Substitutions in a nanobody against a DUF1579 domain-containing protein

The starting design is a 125-residue nanobody (VHH) modelled against a DUF1579 domain-containing protein from a Vulcanimicrobiota bacterium. It sits mainly through CDR3, which lies across the target's strands and neighbouring loops, with CDR1 and CDR2 at one edge. All structures and binding outcomes here come from computation, with no experiments behind them.

Target sequence: MLASLALVAAVAAPAKSSNAFLHDFAGSWRCSAKGEAPSLWRIGRVRGSRWVRVDWGIRPDGIPSGSAFVGYIPARGIWLYRDFHGGGSYANMHGTRASDGTWTWSGPFYPYAASRGSAPLAGRITWKRSDARHVLRTFASYDRGTLVPHGGDTCTAQ

Starting nanobody: QVQLVETGGGLVQAGGSLRLSCAASGRPISDLRMAWFRQAPGTEREFVALISRAGTTDYADSVKGRFVISRDNDKNMAYLQMNSLKSEDTAIYYCGANRYYSGGIYGTSFGYQYWGQGTQVTVSS

Predicted starting complex, target first:
């Protein structure tokens, strides 16, 4: 006689949809970092797609300094972030959203204009909607197991 | 596109001073964030100083208070004034530049698109 398994179907965690990233970051932002002029950013869903496009560092002529695509991959339970810089470097990141709203991205940065000793950087990036008007981002890398900060920026809702 | 040429390196006694210059061509440096990096044998290229298009500066902790970065947009030049030099400042010094917003990675070599060939600075004790 099999004991009745009244396993309520495991409560499905809410699907990690593209809505979570859009909810936190969709819109237009004015962003600045130390050493950089302020720039415009635009974040929105690619029309007819599951992907979110991030155009960052938009200059007055409307040309972004780089672009990224972000999407949730249900089969793997992770978010993908693929970033392409105008100077030819790029990043292949994956990430998660914590319950406090902090997004953590990890993965390699690849240089374009390599110098001697320019191996891919083991990057770690955080994004957080810190309040209704602000997004904070930090950048770091791993060097022999130690997290080394490299800077960040602050964005204000436009 | 942009060519950078460093000059002003050489041999200097500890406690001395040296001024490095970075001549840019192909684009006005008023469009560029400029930086200095250095590399000692057996190490990775490390950040020294930057100056933004707007003139905002930042320095590595190891050089803060001793080194001063500046720019002269009319002459298309960037400079690194190095004072109170120590033996651990011995390295090849590289000028770097970038015309794009780097996404906040300006403290790494990945934040710079253009590089010079470097100039040797040797500090004798």
């Amino acid at each position: 006689m099999l004991a009745s398994l009244a396993l309520v179907a495991a409560v499905a965690a809410p699907a990690k949809s593209s809505n979570a990233f859009l909810h936190d970051f969709a819109g237009s932002w004015r962003c600045s970092a130390k050493g950089e002029a302020p720039s415009l950013w635009r974040i929105g869903r690619v029309r007819g797609s599951r992907w979110v496009r991030v155009d960052w560092g938009i200059r007055p002529d409307g040309i972004p300094s780089g672009s990224a695509f972000v999407g949730y991959i249900p089969a793997r339970g992770i978010w993908l972030y693929r970033d392409f810089h105008g100077g030819g470097s790029y990043a292949n990141m994956h990430g998660t959203r914590a319950s406090d709203g902090t997004w953590t991205w990890s993965g390699p940065f690849y240089p374009y204009a390599a110098s001697r000793g320019s191996a891919p950087l083991a990057g770690r990036i955080t994004w957080k909607r810190s309040d209704a008007r602000h997004v904070l981002r930090t950048f770091a890398s791993y060097d022999r197991g130690t997290l080394v900060p490299h800077g960040g920026d602050t964005c204000t809702a436009q | 596109q942009v060519q950078l040429v460093e000059t002003g390196g050489g041999l200097v006694q500890a406690g001395g001073s040296l001024r490095l210059s970075c001549a840019a061509s192909g684009r006005p440096i008023s469009d560029l964030r400029m930086a200095w990096f250095r590399q000692a044998p057996g190490t990775e290229r490390e950040f020294v100083a930057l100056i933004s298009r707007a003139g905002t500066t930042d320095y590595a902790d190891s050089v803060k208070g001793r080194f001063v970065i500046s720019r002269d947009n009319d002459k298309n030049m960037a400079y690194l004034q190095m004072n109170s030099l120590k033996s651990e400042d011995t390295a090849i010094y590289y000028c770097g530049a970038n015309r794009y917003y780097s996404g906040g990675i300006y403290g790494t070599s990945f934040g710079y698109q253009y590089w010079g060939q470097g100039t040797q600075v040797t500090v004798s004790s």

Numbering is sequential along each chain, without an antibody scheme. In CDR3, Tyr101 lies against the target's Trp41 and Trp56, Ile105 against its Phe109 and Phe139, and Phe110 against its Pro111 and Leu121. The binder's Arg33 and Asp58 form salt bridges with target Glu36 and Lys34, respectively.

The first candidate, D58F in CDR2, leaves predicted binding about the same. The aspartate's salt bridge to target Lys34 gives way to a ring packed against Lys34 and Gly35. Lysine has a long hydrocarbon stem, so nonpolar contact may make up for the lost charge pair. The starting design stays.

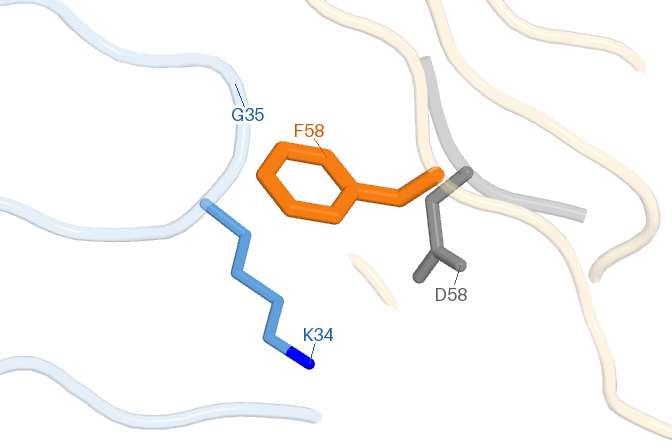
D58F beside target Lys34 and Gly35, with the old side chain gray, the new one orange and target residues blue. Dashes in these pictures mark polar contacts in a single prediction; only those that persist from model to model count as bonds in the text.

R33Y/Y100G/G104I/F110Y ranks far worse and is dropped. The model cannot place this binder reliably, so its contacts are unknown. It gives up Arg33's salt bridge and Tyr100's ring against target Ser65, Gly86 and Gly87, while adding bulk at Gly104, near target Gly152. Any of these could be responsible.

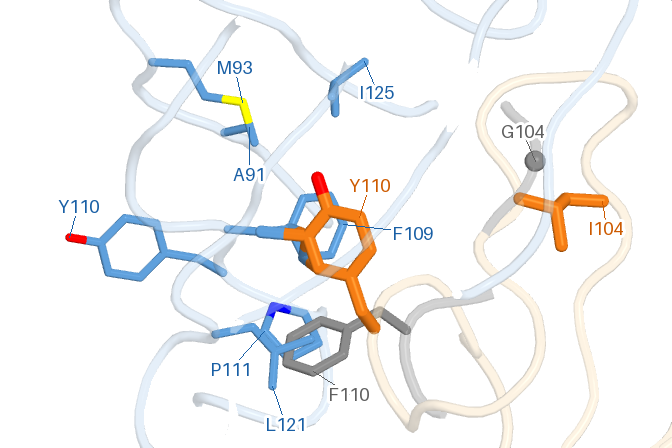
F110Y and G104I, with target residues including Phe109, Pro111 and Leu121.

S52G, in CDR2, is predicted to improve binding and becomes the best design so far. Serine rested against target Gly35, which glycine only grazes, and the binder's Thr108 gains contact with target Leu121. Removing the side chain may let the two loops settle together more comfortably.

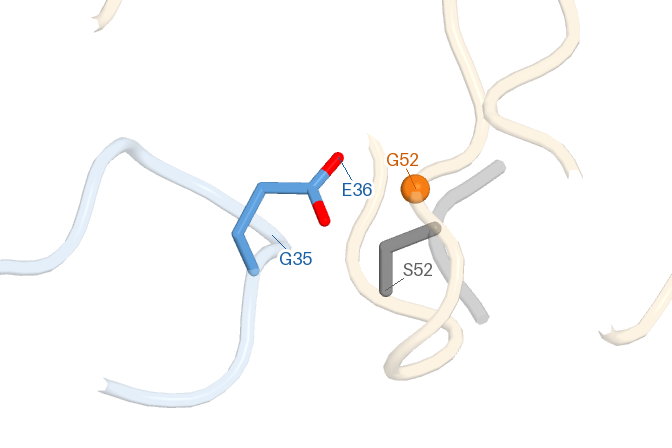
S52G next to target Gly35 and Glu36.

Y100F/Y106D is far inferior by the score, yields no dependable pose and is discarded. Position 100 loses only a hydroxyl. Position 106 trades a ring lying on target Ala33, Lys34 and Gly151 for a short, charged group. That is the harsher chemical change, though the pair does not isolate it.

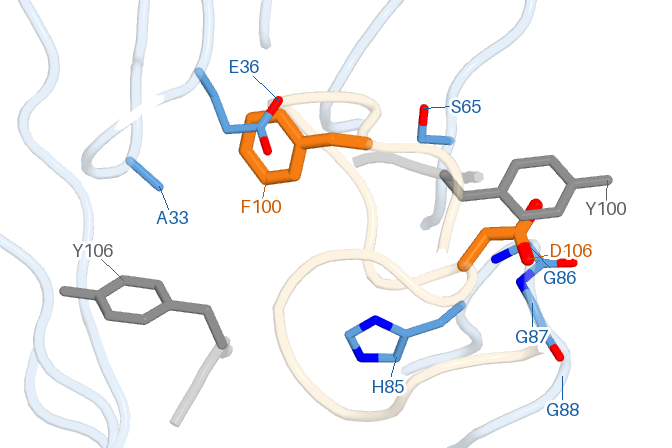
Y106D and Y100F, laid onto the earlier pose, near target Ala33, Glu36, Ser65 and Gly86.

On its own, Y101W is predicted to weaken binding greatly, and no reliable complex emerges. The tyrosine fitted among target Ala33, Glu36, Trp41, Trp56 and Gly57, hydrogen bonding to Asp153 and the Ala33 backbone. Tryptophan is wider and lacks the hydroxyl, so it probably suits neither the space nor the polar partners. Tyr101 stays.

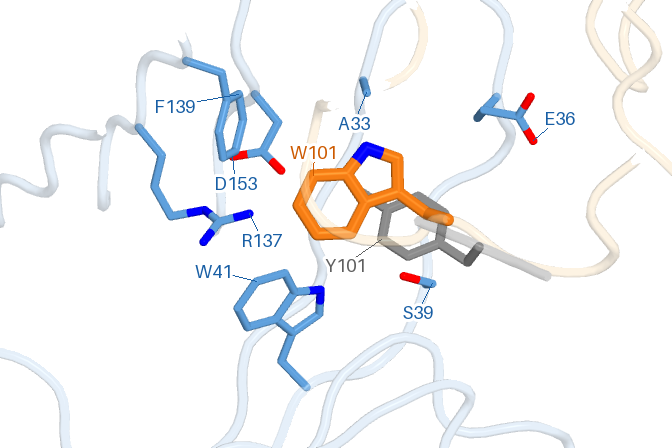
Y101W among target residues including Ala33, Glu36, Trp41 and Asp153.

With R33P/G104S, the design ranks much worse and again has no trustworthy pose. The binder's Arg33 only brushes target Glu36 in the best design so far, whereas Gly104 makes a backbone hydrogen bond with target Gly152. Serine might crowd that close approach, or proline might distort CDR1. Neither is kept.

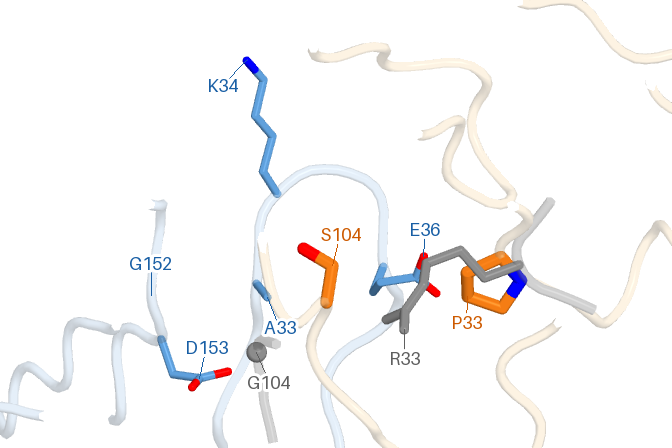
G104S and R33P near target Lys34, Glu36, Gly152 and Asp153.

T56I/I105Y makes no appreciable difference to the ranking. Isoleucine touches target Gly35 just as threonine did. Tyr105 keeps the contacts with target Phe109 and Phe139 and extends to His85 and Ile125, while the binder's Tyr101 loses its packing on Ala33. There seems to be room for a ring here, but the pair brings no net gain and is not adopted.

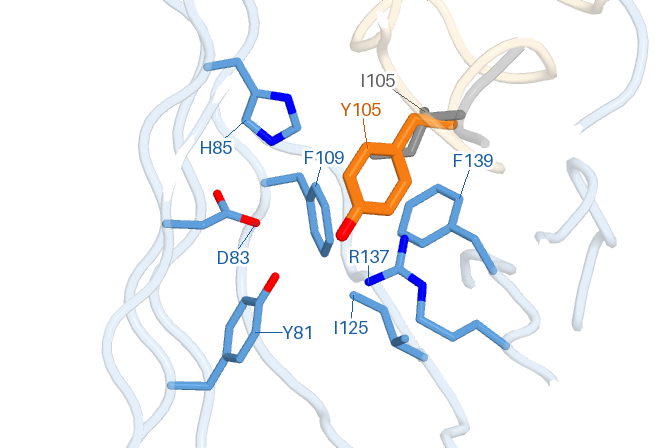
I105Y with target residues including His85, Phe109, Ile125 and Phe139.

The candidate R33N/T57A/Y100V/G104F is predicted to impair binding severely and is set aside without a credible pose. The binder's Arg33 and Thr57 were hardly in contact, so suspicion falls more on shrinking the ring at 100 and putting a large one at 104, where the backbone meets the target's.

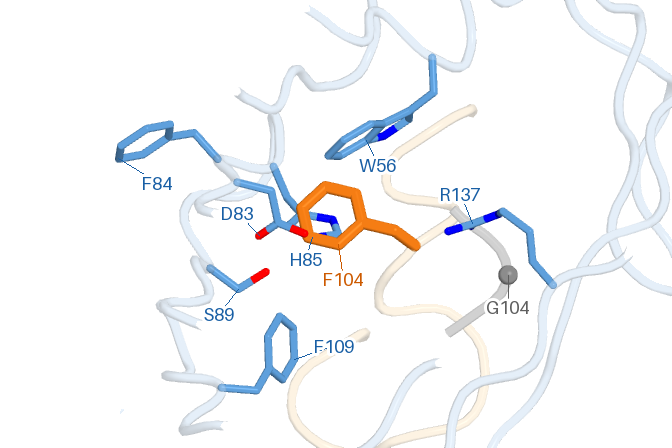
G104F, laid onto the earlier pose, near target Trp56, His85, Phe109 and Arg137.

T56Y/T108D also ranks far worse, with its placement unresolved, and is dropped. Thr108 rested on target Leu121 and His150, and a carboxylate would plausibly be costly to bury beside leucine. The bulky tyrosine next to target Gly35 could contribute too.

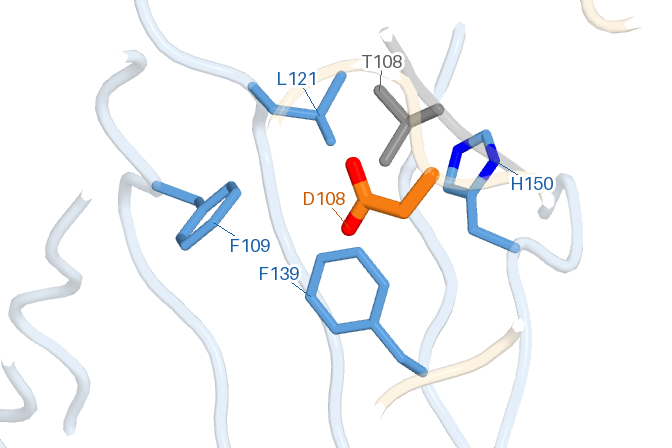
T108D, laid onto the earlier pose, with target Phe109, Leu121, Phe139 and His150.

For D58T/G107P, predicted binding is much weaker and no firm pose is found, so neither is retained. Threonine removes the salt bridge to target Lys34, although that was dispensable with phenylalanine. Gly107 hydrogen bonded to target His150 through its backbone. Proline has no amide hydrogen and restricts backbone shape, making it the likelier cause.

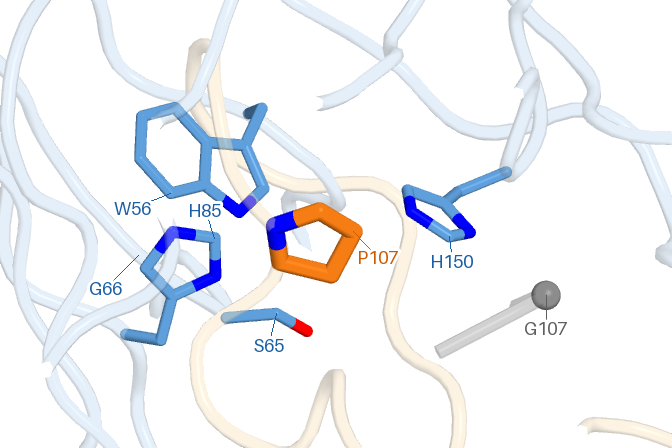
G107P, laid onto the earlier pose, with target residues including Trp56, His85 and His150.

T56I/D58F/G103Y/F110Y is superior by the score, and all four substitutions enter the best design so far. Gly103 offered only a backbone hydrogen bond to target Arg137. Tyr103 keeps it, fills a pocket lined by target Trp41, Trp56, Tyr81, His85, Ile125 and Trp127, and hydrogen bonds to Tyr81. An aromatic ring with a polar tip is a natural match for that lining.

The binder's Tyr110 stays on the patch around target Pro111 and adds a hydrogen bond to the Ala119 backbone, while Ile56 and Phe58 rest on target Gly35 and Lys34. Since T56I and D58F appeared in neutral candidates, the tyrosines seem the likelier source of the gain, but neither is tested alone.

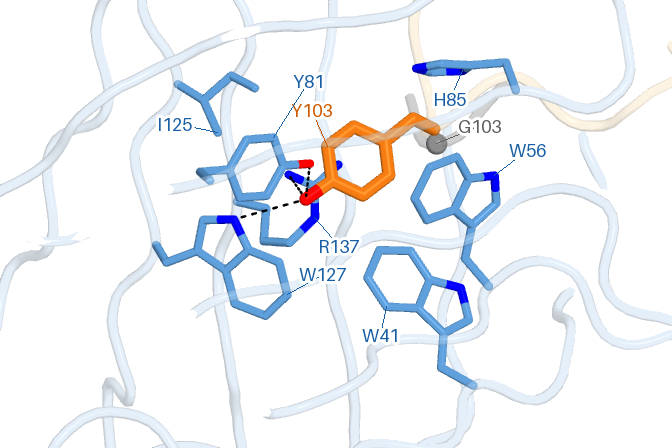
G103Y among target Trp41, Trp56, Tyr81, His85, Ile125, Trp127 and Arg137.

G52T is predicted to weaken binding sharply. Threonine presses on target Gly35, but the binder's Leu50 loses contact with that residue and its Arg53 loses a salt bridge to Glu36. Together with the serine result, this suggests that even a small side chain here props the loops apart. Gly52 remains.

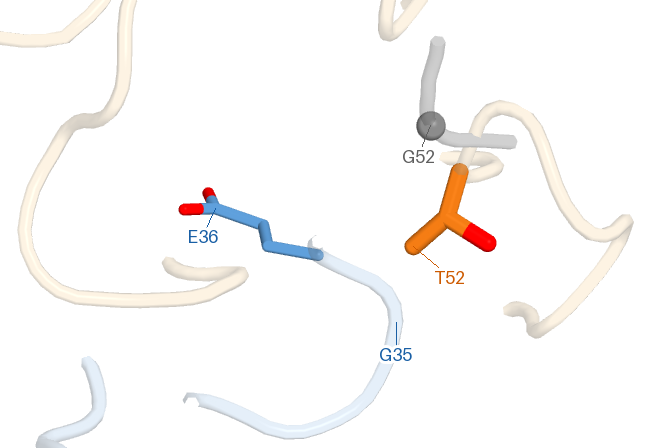
G52T beside target Gly35 and Glu36.

I56M/Y100F ranks better and is carried forward as the best design so far. Isoleucine reached only target Gly35, while the longer, flexible methionine lies along Gly35, Glu36 and Ala37. Phe100 keeps the contacts with target Ser65, Gly86 and Gly87, so the hydroxyl appears unnecessary. Target Asp153 now hydrogen bonds to the binder's Gly104 backbone instead of Tyr101, which gains contact with target Ser39. Methionine's reach is a plausible explanation, though the substitutions share the credit.

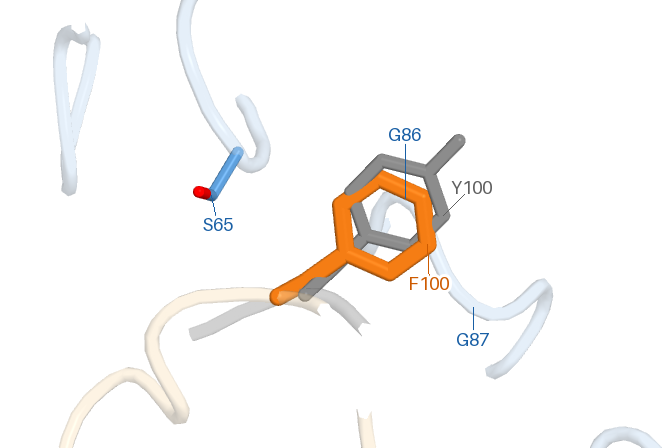
Y100F against target Ser65, Gly86 and Gly87.

G52D/F58M/Y103G/Y110L is heavily inferior by the score and is rejected, with no convincing pose. It empties the pocket by target Trp41 and Trp56, removes the rings against Lys34 and Pro111, and places an acid in the tight spot near Gly35. The damage cannot be apportioned.

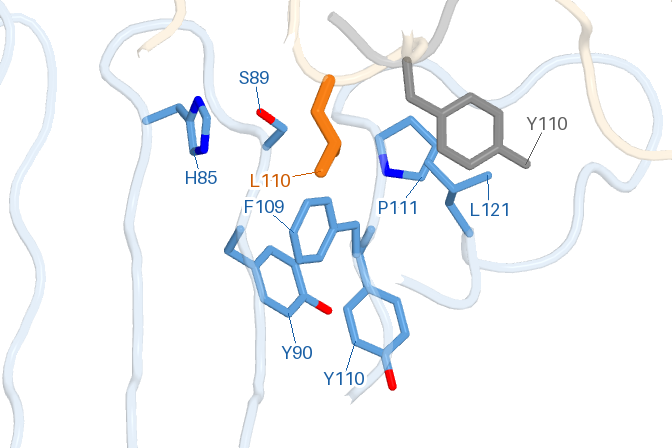
Y110L with target residues including Phe109, Pro111 and Leu121.

Combining G107P/Y110F is predicted to impair binding greatly, and the pair is not kept. Pro107 loses the hydrogen bonds to target His150 and scarcely contacts it. Phe110 still covers target Pro111 and Leu121 but cannot hydrogen bond to Ala119. Earlier designs docked well enough with Phe110, and both Pro107 candidates fare badly, which points toward the proline.

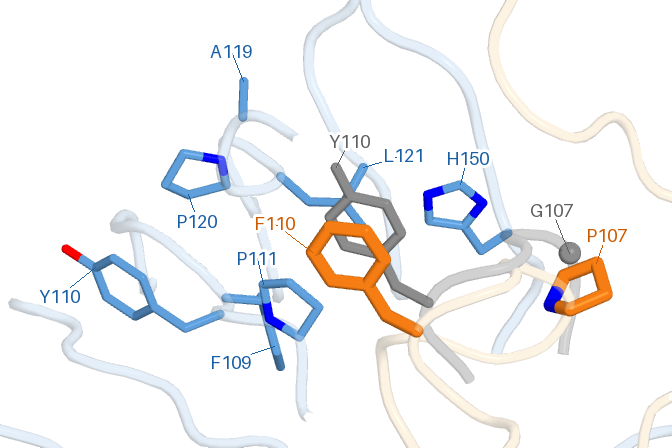
Y110F and G107P near target Pro111, Ala119, Leu121 and His150.

The single substitution I105F ranks far worse, so isoleucine stays. The ring keeps target Phe109 but leaves Phe139 for Leu121 and His150, and the binder's Tyr103 loses contact with target His85 and Trp127. Tyrosine was tolerated at 105 when position 103 was glycine. Tyr103 may now occupy the space that ring used, leaving the two aromatics to compete.

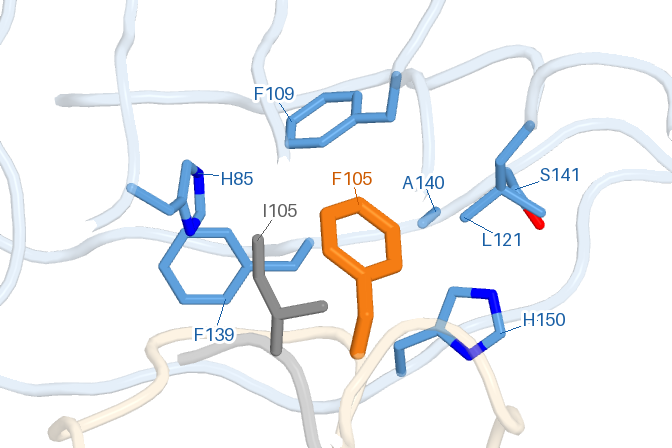
I105F among target residues including His85, Phe109, Leu121, Phe139 and His150.

Predicted binding weakens markedly with G104P/Y106F, which is discarded. Pro104 touches target Phe139 and Gly152 but loses the backbone hydrogen bonds to Gly152 and Asp153. The pose shifts, and Phe106 has no consistent contact where tyrosine held target Ala33, Lys34, Gly151 and His150. Proline disrupting the backbone pairing would explain this, though the missing hydroxyl may also matter.

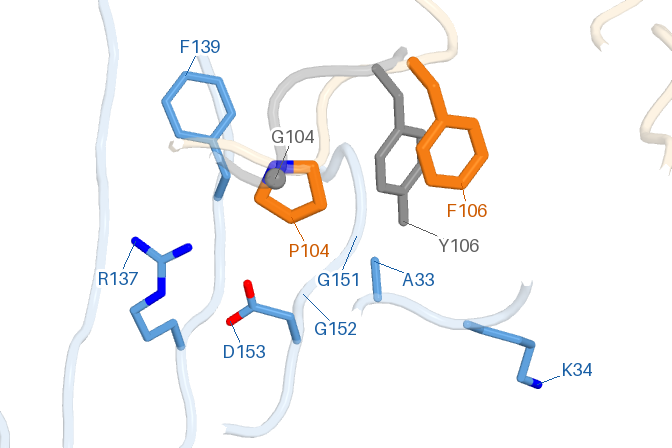
G104P and Y106F near target Ala33, Lys34, Phe139 and Gly151 to Asp153.

Y103I/I105S comes out far inferior by the score and is not adopted. Ile103 still touches target Trp41, Trp56, His85 and Arg137, but misses Trp127 and loses the hydrogen bonds to Tyr81 and Arg137. Ser105 keeps target Phe139 and loses Phe109, and the binder's Tyr106 loses its backbone bond to His150. The smaller side chains probably underfill this hydrophobic surface.

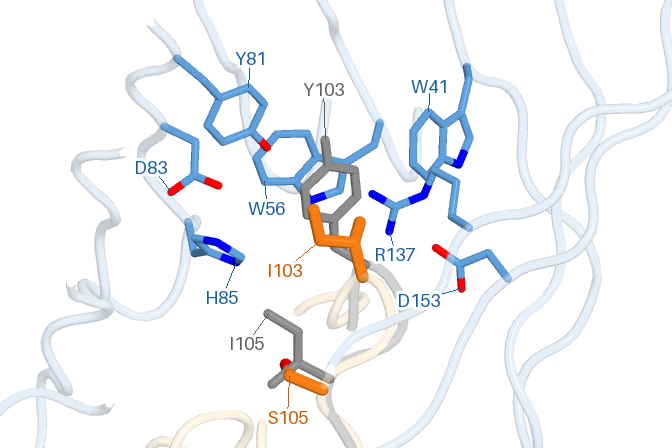
Y103I and I105S with target residues including Trp41, Trp56, Tyr81, His85 and Arg137.

The best design overall carries S52G/T56M/D58F/Y100F/G103Y/F110Y. It ranks far better than the start, and its interface is predicted with confidence.

Final nanobody: QVQLVETGGGLVQAGGSLRLSCAASGRPISDLRMAWFRQAPGTEREFVALIGRAGMTFYADSVKGRFVISRDNDKNMAYLQMNSLKSEDTAIYYCGANRFYSYGIYGTSYGYQYWGQGTQVTVSS

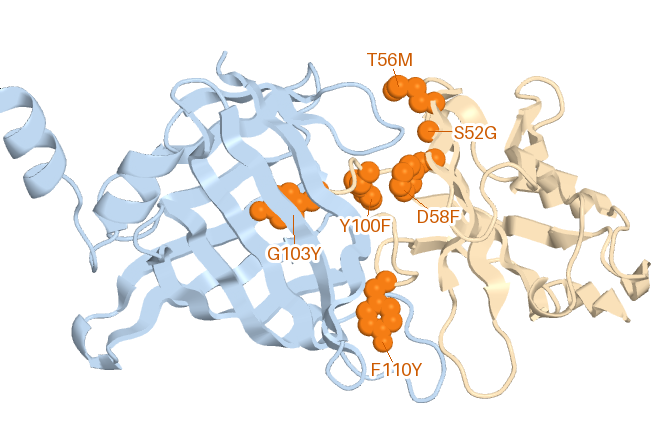
The final complex, with the target pale blue, the binder pale orange and side chains that differ from the start as orange spheres.

The predictions favor a binder whose CDR3 fills the target's aromatic pocket while pairing backbones with His150 to Asp153. That means tyrosine at 103, reaching target Trp41, Trp56, Tyr81 and Trp127, with isoleucine at 105 over Phe109 and Phe139. Glycines at 104 and 107 suit the backbone pairing. Around this core, they favor tyrosines at 101, 106 and 110, phenylalanine at 100 and threonine at 108, though most of these preferences rest on combined substitutions.

Along the target's Lys34 to Ala37 loop, the predictions favor glycine at binder position 52 and the reach of methionine at 56, with either phenylalanine or aspartate acceptable at 58. They argue against a side chain at 52, tryptophan at 101 and phenylalanine at 105 alongside Tyr103. Less directly, they also discourage replacing Gly104, putting proline at 107 or placing acids at 106 and 108.